The target was a glycine zipper domain-containing protein from Halobacteria, and the sequence used may represent only one domain of it. The binder was a minibinder of 63 residues. Every structure and effect described here was calculated; none was measured by experiment.

Target sequence: MDDKSKNQLGGGAIGGALGAAAGGPAGAVVGATIGGWLFGRESDHNDTLRKTFSAVKESTSDDAHLYVSHIDPAGAESTSPQGVIDGVNGEPDLISIDSTSANLIVEVETMKAIAENGSHALEQLQDYRTSGFKRVLVVPEDEIETAVEWVETHEDQGTLEGSITVASPERIANVL

Starting binder sequence: QKLTKADVDEAVRLAVELHKNGSSTKTIKPGISVVLDQESGYAFIKVNGKAVIAQRPKALRRR

Predicted complex (target, then binder):
Amino acid sequence: MDDKSKNQLGGGAIGGALGAAAGGPAGAVVGATIGGWLFGRESDHNDTLRKTFSAVKESTSDDAHLYVSHIDPAGAESTSPQGVIDGVNGEPDLISIDSTSANLIVEVETMKAIAENGSHALEQLQDYRTSGFKRVLVVPEDEIETAVEWVETHEDQGTLEGSITVASPERIANVL
Amino acid sequence: QKLTKADVDEAVRLAVELHKNGSSTKTIKPGISVVLDQESGYAFIKVNGKAVIAQRPKALRRR
Repeated sequence: MDDKSKNQLGGGAIGGALGAAAGGPAGAVVGATIGGWLFGRESDHNDTLRKTFSAVKESTSDDAHLYVSHIDPAGAESTSPQGVIDGVNGEPDLISIDSTSANLIVEVETMKAIAENGSHALEQLQDYRTSGFKRVLVVPEDEIETAVEWVETHEDQGTLEGSITVASPERIANVL
Repeated sequence: QKLTKADVDEAVRLAVELHKNGSSTKTIKPGISVVLDQESGYAFIKVNGKAVIAQRPKALRRR
């Protein structure tokens, strides 16, 4: 995310919130339209997140609890990821809780977005460190090695702690 | 050969053995291999030569 996109996306987050604040299905429809216009710049992130969610959903049990931000796919919990895990601050892109597989906290990024606002991505990943959950950084497949180099750099600097798994959206099911 | 969850689990296990032996690469099955970065401890799971997952085994945490 760049600074221009962050400024406009701030307005986009407000647009979505305004729709929800208007209340009811009619308010949600109006909010979705406004939010869609304001979020048009993040359509690639949400498409990647939708792909990631689908892969996780397909590979977890029917009793899994899947929390996702920014999108509302079938099978996701109605509750946003914010506050789902005690001691985890912020709003992860996806949380998966499943007794038959690894529990995941997922953040979707591109190396371009990380280059534009790496301190935000670092803060998120460090804030998501918690017992019982595997943190997965999802990047495009051709960015796996670059993302690992970025993670290693910040581990060496002490700004990231613990293990972070890096996977493409297409392969996240294989780390569950 | 399709990458499975079991292949990833095996790759992570083999990475620990590769570290102990000072080796870097092991084929798991045709088209699927693990490459260990000895310095970082990251195991790169490759499908047809392309890394698709990187995971560090707990035993190989650098810090």

The site combined target helices, strands and loops. One helical stretch carried acidic residues (Glu141, Glu145, Glu152, Glu155) interspersed with hydrophobic ones (Ile144, Val148, Val151). Beside it lay a strand containing Thr165, Val166 and Ala167, and a C-terminal helix with Arg171, Asn174 and Val175. In the starting model, binder Tyr42 and Phe44 lay against Val148, while binder Lys50, Arg56 and Arg62 formed salt bridges with target Glu141, Glu155 and Asp156. Binder Ala54 paired with target Val166, backbone to backbone. Binder Asp37 sat close to target Glu152, a pairing of like charges.

## Leu3 to Val with Lys50 to Met

Where Leu3 was changed to Val and Lys50 to Met, this binder's predicted affinity slipped by a large margin, and the starting design remained the template. Leu3, in a binder loop, had rested against target Asn174, and Val3 still did. Lys50, on a binder strand, had formed a salt bridge with target Glu141; Met50 kept the contact but not the charge pair. Binder Lys46 gained a salt bridge with target Glu145. The lost charge at position 50 may have contributed, though the contacts did not account for so large a drop.

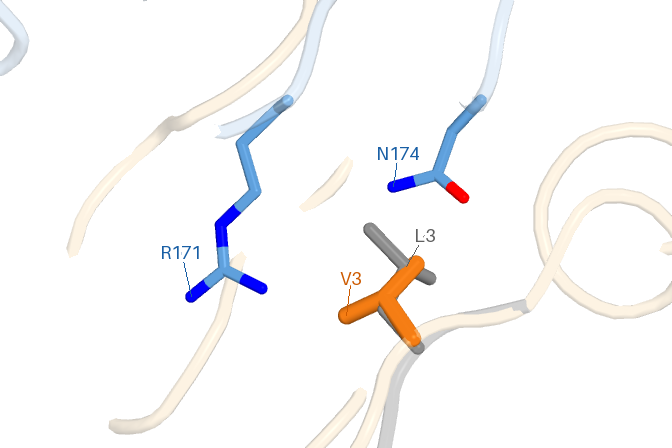
Leu3 to Val near target Arg171 and Asn174, with the old side chain in gray, the new one in orange and target residues in blue. Throughout, dashed lines are the polar contacts of just the one model drawn; the text counts only contacts that most of the models share.

## Thr27 to Glu with Tyr42 to Trp

The predicted interaction between the target and the variant carrying Thr27 to Glu and Tyr42 to Trp benefited, and both swaps entered the template. Residue 27, on a binder strand, made no steady target contact before or after. Tyr42, also on a strand, had touched target Val148 and Glu152 and hydrogen-bonded to the backbone of Ile164. Trp42 gave these up except for Val148, and added Val151 and Val166. Binder Ser40 lost its hydrogen bond to Glu152. The larger aromatic surface probably suited this cluster of valines, although the pair was not separated.

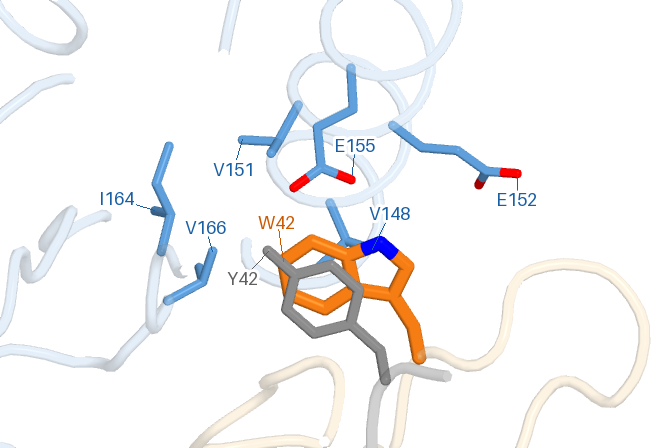
Tyr42 to Trp, drawn with target Val148, Val151, Glu152, Glu155, Ile164 and Val166.

## Phe44 to Ile with Lys46 to Glu

Once Phe44 was changed to Ile and Lys46 to Glu, the interaction with the target was predicted to be undermined, and neither swap was kept. Both residues lay on the same binder strand. Phe44 had covered target Glu145 and Val148, whereas Ile44 made no steady contact. Lys46 had only grazed Glu145, and Glu46 placed a second negative charge close to it. Lost aromatic packing and like-charge repulsion were both plausible causes, and the candidate could not distinguish them.

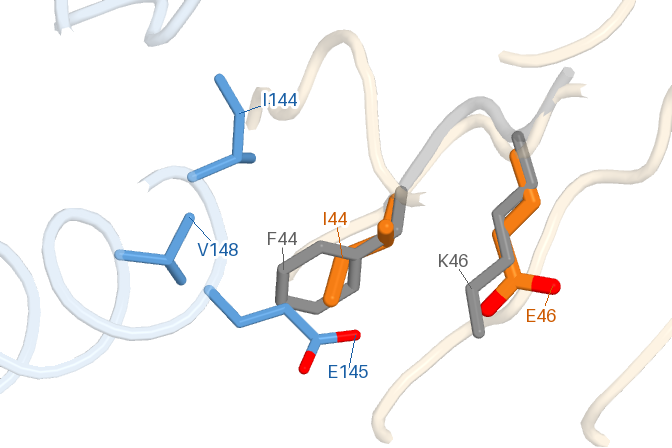
Phe44 to Ile and Lys46 to Glu, drawn with target Ile144, Glu145 and Val148.

## Ala51 to Ile with Ala54 to Gln

Ala51 to Ile and Ala54 to Gln were checked together in silico, and the pair looked like a severe binder downgrade; the template was unchanged. In the template, Ala51 rested against target Ile144, and Ala54 formed its backbone pairing with Val166. The candidate's placement on the target was not predicted reliably, so its new contacts could not be read. Both replacements were bulkier than alanine, and crowding on this strand was a reasonable inference.

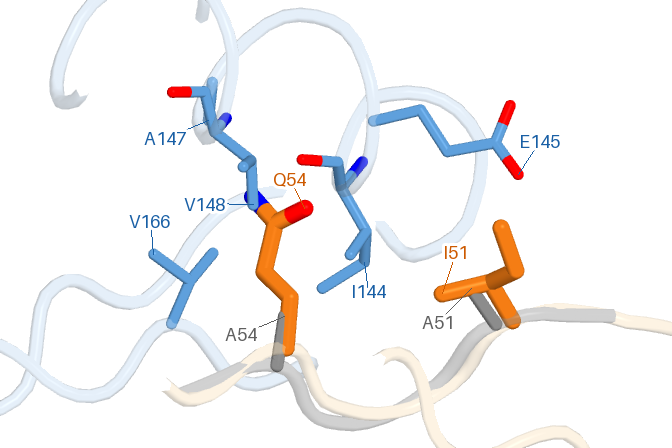
Ala51 to Ile and Ala54 to Gln, laid onto the earlier design's pose, with target Ile144, Glu145, Ala147, Val148 and Val166.

## Leu3 to Ile with Arg63 to Met

Where Leu3 became Ile and Arg63 became Met, this binder's affinity was predicted to slip badly, and the template stood. Ile3 kept the backbone hydrogen bond to target Asn174, but its side chain leaned on Arg171 instead of Asn174. Arg63, in the C-terminal loop, had lightly touched target Glu155 and Asp156; Met63 had no steady contact. The neighboring Arg62 also lost its salt bridge with Asp156. Weakened positive charge beside these acidic residues may have mattered, but the share of each swap was unknown.

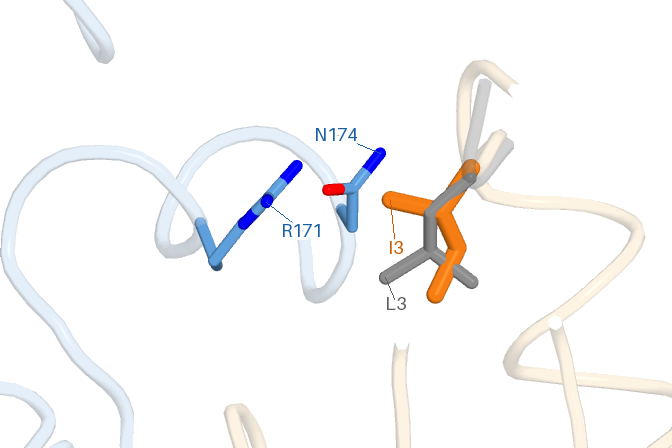
Leu3 to Ile, drawn with target Arg171 and Asn174.

## Ser40 to Thr with Gln55 to Glu

The interaction between the target and the variant with Ser40 to Thr and Gln55 to Glu was predicted to benefit, and both swaps were carried forward. In its loop, Ser40 had only grazed target Glu152, while Thr40 rested firmly against it. On its strand, residue 55 kept its hydrogen bond and packing with Thr165, and Glu55 added a salt bridge with Lys134. Binder Lys5 also gained contact with Val175, and Trp42 with Glu152. The new pairing of opposite charges was a likely contributor, though not an isolated one.

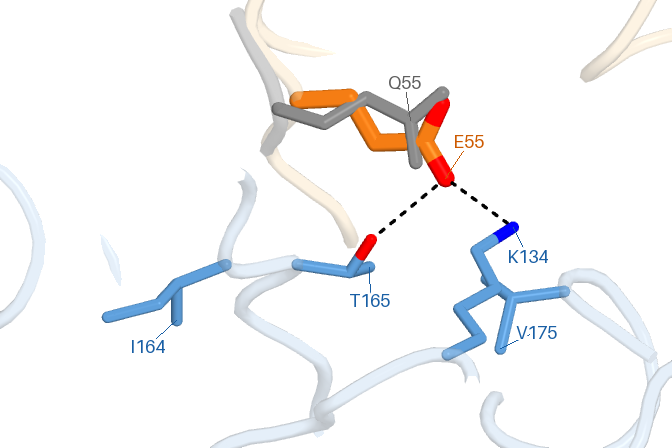
Gln55 to Glu, drawn with target Lys134, Ile164, Thr165 and Val175.

## Trp42 to Tyr with Glu55 to Gln

Once Trp42 was returned to Tyr and Glu55 to Gln, the interaction with the target was computed to be undermined, so the template kept Trp42 and Glu55. Trp42 had reached target Val148, Val151, Glu152 and Val166; Tyr42 retained only Val148. Gln55 held on to Thr165 but lost the salt bridge with Lys134. Binder Lys5 and Lys46 also lost their contacts with Val175 and Glu145. The smaller aromatic ring plausibly covered less of the valine cluster, but the lost charge pair could equally have contributed.

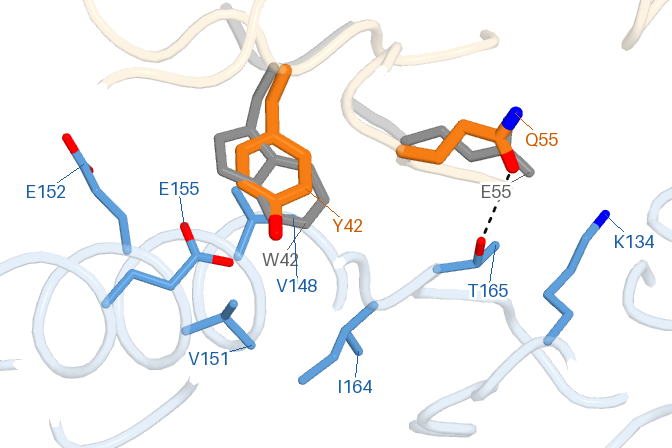
Trp42 to Tyr and Glu55 to Gln, drawn with target Lys134, Val148, Val151, Glu152, Glu155, Ile164 and Thr165.

## Leu3 to Gly with Glu55 to His

Leu3 to Gly and Glu55 to His were checked in silico as a pair; it looked like a marked binder downgrade, and the template was retained. Leu3 had contributed a backbone hydrogen bond and side-chain packing at target Asn174, and Glu55 its links to Lys134 and Thr165. No trustworthy placement was predicted for the candidate, so the fate of these contacts was unclear. Glycine has no side chain with which to replace leucine's packing, which may explain part of the loss.

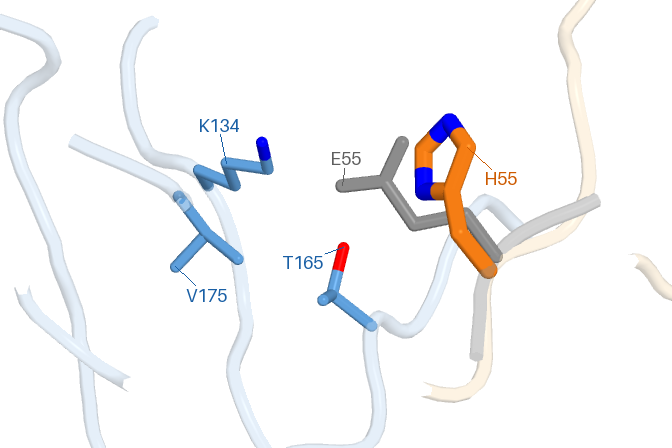
Glu55 to His, laid onto the earlier design's pose, with target Lys134, Thr165 and Val175.

## Ala54 to Glu with Arg56 to Gln

Where Ala54 was changed to Glu and Arg56 to Gln, this binder's predicted affinity slipped heavily, and neither swap was adopted. Ala54 had paired through its backbone with target Val166, and Arg56, in the following loop, had formed salt bridges with Glu152 and Glu155. The candidate's pose was again too uncertain for its contacts to be read. Neutral glutamine cannot replace arginine's charge opposite two acidic residues, a probable but unisolated part of the loss.

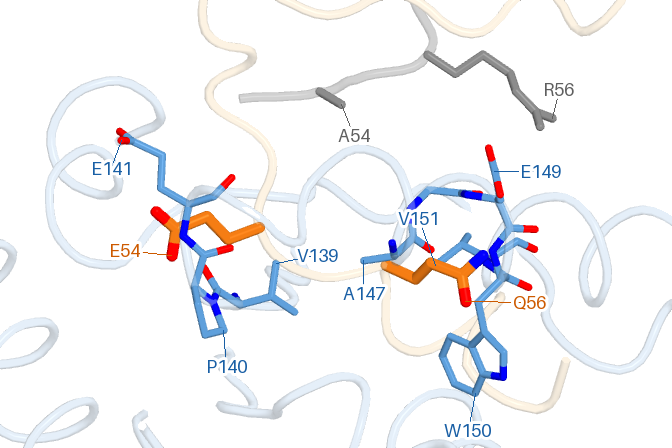
Ala54 to Glu and Arg56 to Gln, laid onto the earlier design's pose, with target residues Val139 to Glu141 and Ala147 to Val151.

## Thr4 to Leu with Phe44 to Tyr

The interaction between the target and the variant with Thr4 to Leu and Phe44 to Tyr was predicted to be essentially unaffected, and the template was not replaced. Residue 4, in a loop, only grazed target Asn174 in either form. Tyr44 rested against Glu145 and Val148, as Phe44 had. Binder Lys5 moved its contact from Val175 to Asn174, and Lys46 lost its salt bridge with Glu145. The similar size and aromaticity of the two rings probably explained the preserved packing.

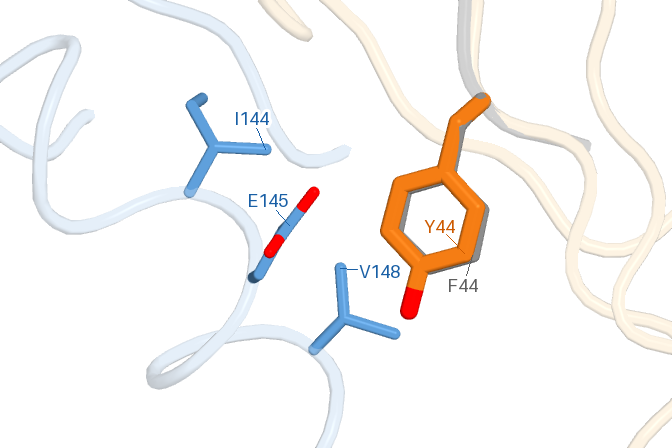
Phe44 to Tyr, drawn with target Ile144, Glu145 and Val148.

## Asp37 to Lys with Lys50 to Asn

Once Asp37 was changed to Lys and Lys50 to Asn, the interaction with the target was predicted to be strengthened, and both swaps joined the template. Asp37, on a binder strand, had no steady contact in the template; Lys37 packed against target Glu152 and formed a salt bridge with it. Lys50 had rested against Glu141, which Asn50 barely reached. Binder Thr40 and Trp42 gained hydrogen bonds to Glu152 and Glu155, while Glu55 lost its salt bridge with Lys134. Placing a positive charge opposite Glu152 was the likeliest benefit, though the swaps were not tested apart.

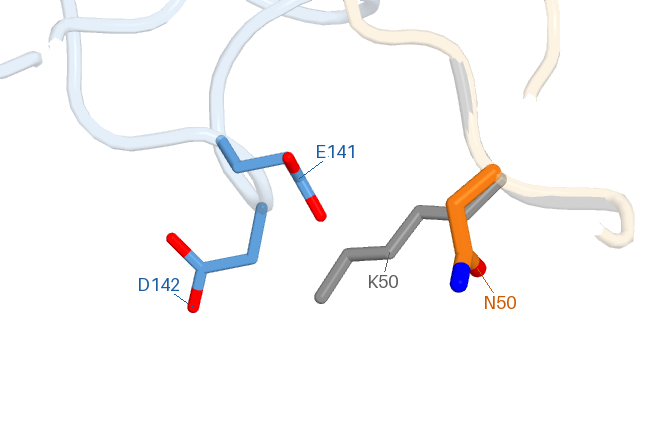
Lys50 to Asn, drawn with target Glu141 and Asp142.

## Val47 to Trp with Ile53 to Ser

Val47 to Trp and Ile53 to Ser were checked in silico; together they looked like a binder downgrade, and the template persisted. Val47 had barely met target Arg171, whereas Trp47 packed against it. Ile53 had covered Arg171 and Val175, and Ser53 touched only Ala167. Binder Ala51 lost Ile144, and Glu55 lost its hydrogen bond to Thr165. The small, polar serine probably gave up useful hydrophobic contact that Trp47 did not restore.

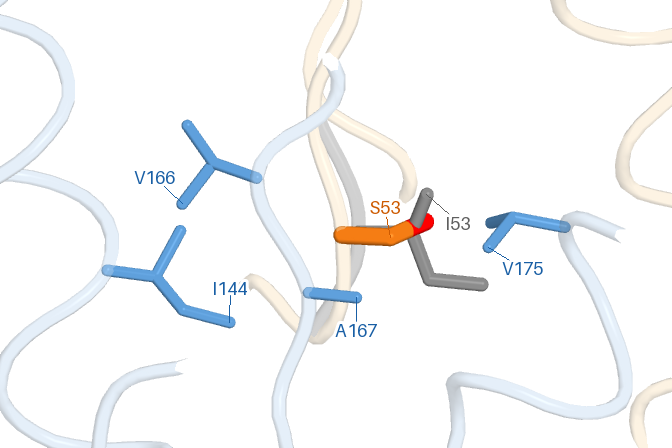
Ile53 to Ser, with the old binder laid onto the new pose, beside target Ile144, Val166, Ala167 and Val175.

## Lys37 to Ile with Arg56 to Gln

Where Lys37 became Ile and Arg56 became Gln, this binder's affinity was predicted to slip by a wide margin, and both original residues stayed in the template. Ile37 lost the packing and salt bridge with target Glu152, and Gln56 only skimmed Glu155, where Arg56 had formed a salt bridge. The whole pose shifted, and binder Lys5, Thr40 and Trp42 each lost contacts. Removing two positive charges from an acidic surface was the simplest explanation, without showing which mattered more.

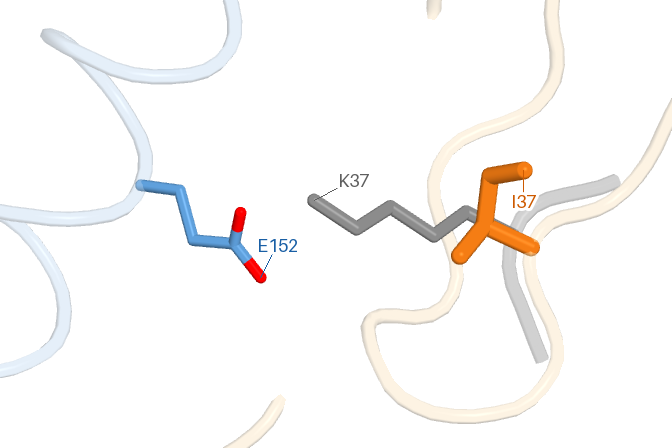
Lys37 to Ile, drawn with target Glu152.

## Val47 to Asp with Ala54 to Val

The interaction between the target and the variant with Val47 to Asp and Ala54 to Val was predicted to suffer, and the template was unaltered. Asp47 formed a salt bridge with target Arg171. Val54 kept the backbone pairing with Val166 and added contact with Val148, while Glu55 regained its salt bridge with Lys134. Against these gains, Trp42 lost its hydrogen bond and packing with Glu155, and Lys37 lost its packing on Glu152. The contacts pointed both ways and did not settle the cause.

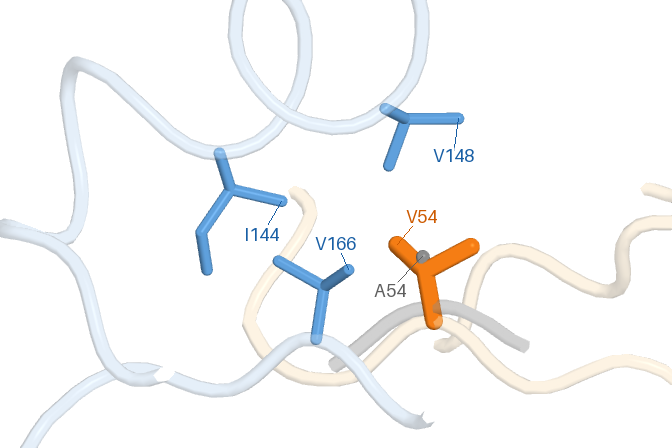
Ala54 to Val, drawn with target Ile144, Val148 and Val166.

## Phe44 to Lys with Val47 to Ile

Once Phe44 was changed to Lys and Val47 to Ile, the interaction with the target was predicted to be undermined, and the template kept Phe44 and Val47. Lys44 still touched target Glu145 and Val148 and even added a salt bridge with Glu145. Ile47 met Arg171 as faintly as Val47 had, and binder Lys5 lost contact with Asn174. The extra charge pair perhaps did not compensate for the lost aromatic ring beside Val148.

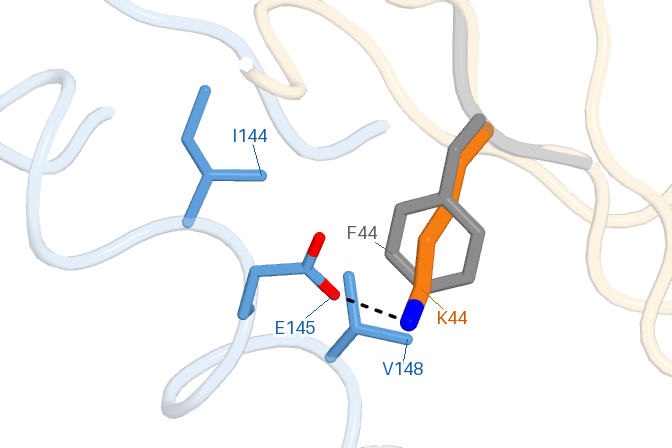
Phe44 to Lys, drawn with target Ile144, Glu145 and Val148.

## Thr4 to Asp with Arg56 to His

Thr4 to Asp and Arg56 to His were checked in silico; the pair looked like a wash, and the template was left as it was. Asp4 still only grazed target Asn174. His56 exchanged the salt bridge with Glu155 for a hydrogen bond. Binder Arg63 gained hydrogen bonds to the backbones of Glu155 and Asp156, while Lys5 lost Asn174 and Ala51 lost Ile144. The polar link retained at Glu155 may have helped to limit the cost.

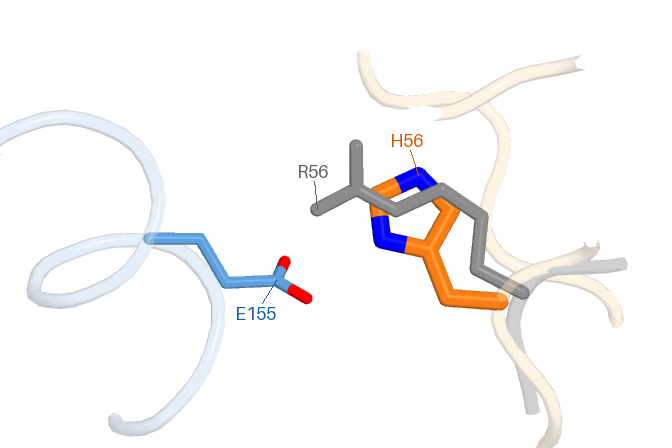
Arg56 to His, drawn with target Glu155.

## The final design

The best design overall was therefore the template formed when Asp37 to Lys and Lys50 to Asn were added. It also carried Thr27 to Glu, Ser40 to Thr, Tyr42 to Trp and Gln55 to Glu, and was predicted to bind far better than the starting design.

Final binder sequence: QKLTKADVDEAVRLAVELHKNGSSTKEIKPGISVVLKQETGWAFIKVNGNAVIAERPKALRRR

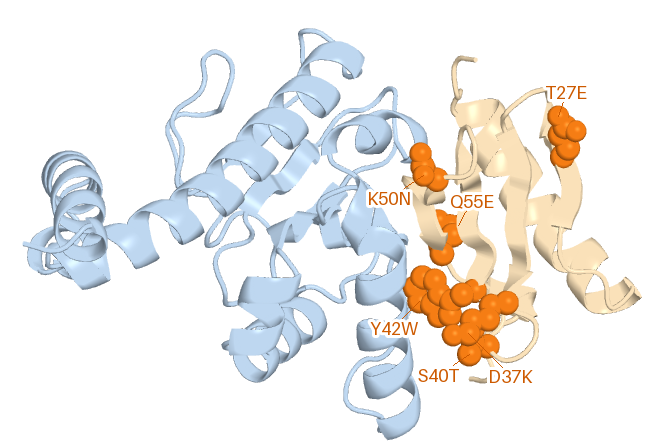
The whole final complex, with the target in pale blue, the binder in pale orange and the side chains that differ from the start as orange spheres.

## What the target favored in a binder

The predictions favored a broad aromatic residue at binder position 42, where Trp covered target Val148, Val151 and Val166. Position 44 also appeared to need an aromatic ring: Phe and Tyr fared alike, whereas Ile and Lys each appeared in a weaker pair. Around these rings, the acidic target surface favored positive charge. Lys37 faced Glu152, Arg56 faced Glu155, and Lys46 faced Glu145. Gln at position 56 appeared only in much weaker pairs, while His was tolerated in its single test.

At position 55, Glu was favored over Gln in pairs tested in both directions, with Thr165 and sometimes Lys134 as its partners. Leu3 was best left alone, since Val, Ile and Gly all came with large predicted losses, though always beside a second swap. Ala54 likewise had no successful replacement, and hydrophobic Ile53 seemed preferable to Ser. Position 4 tolerated change. Position 50 remained unresolved, because Met accompanied a large loss and Asn a gain.

The predictions therefore advised against acidic residues facing the glutamates, bulk at position 54 and the loss of aromatic cover over Val148. Because the swaps were made in pairs, these preferences remain provisional until each is tested alone.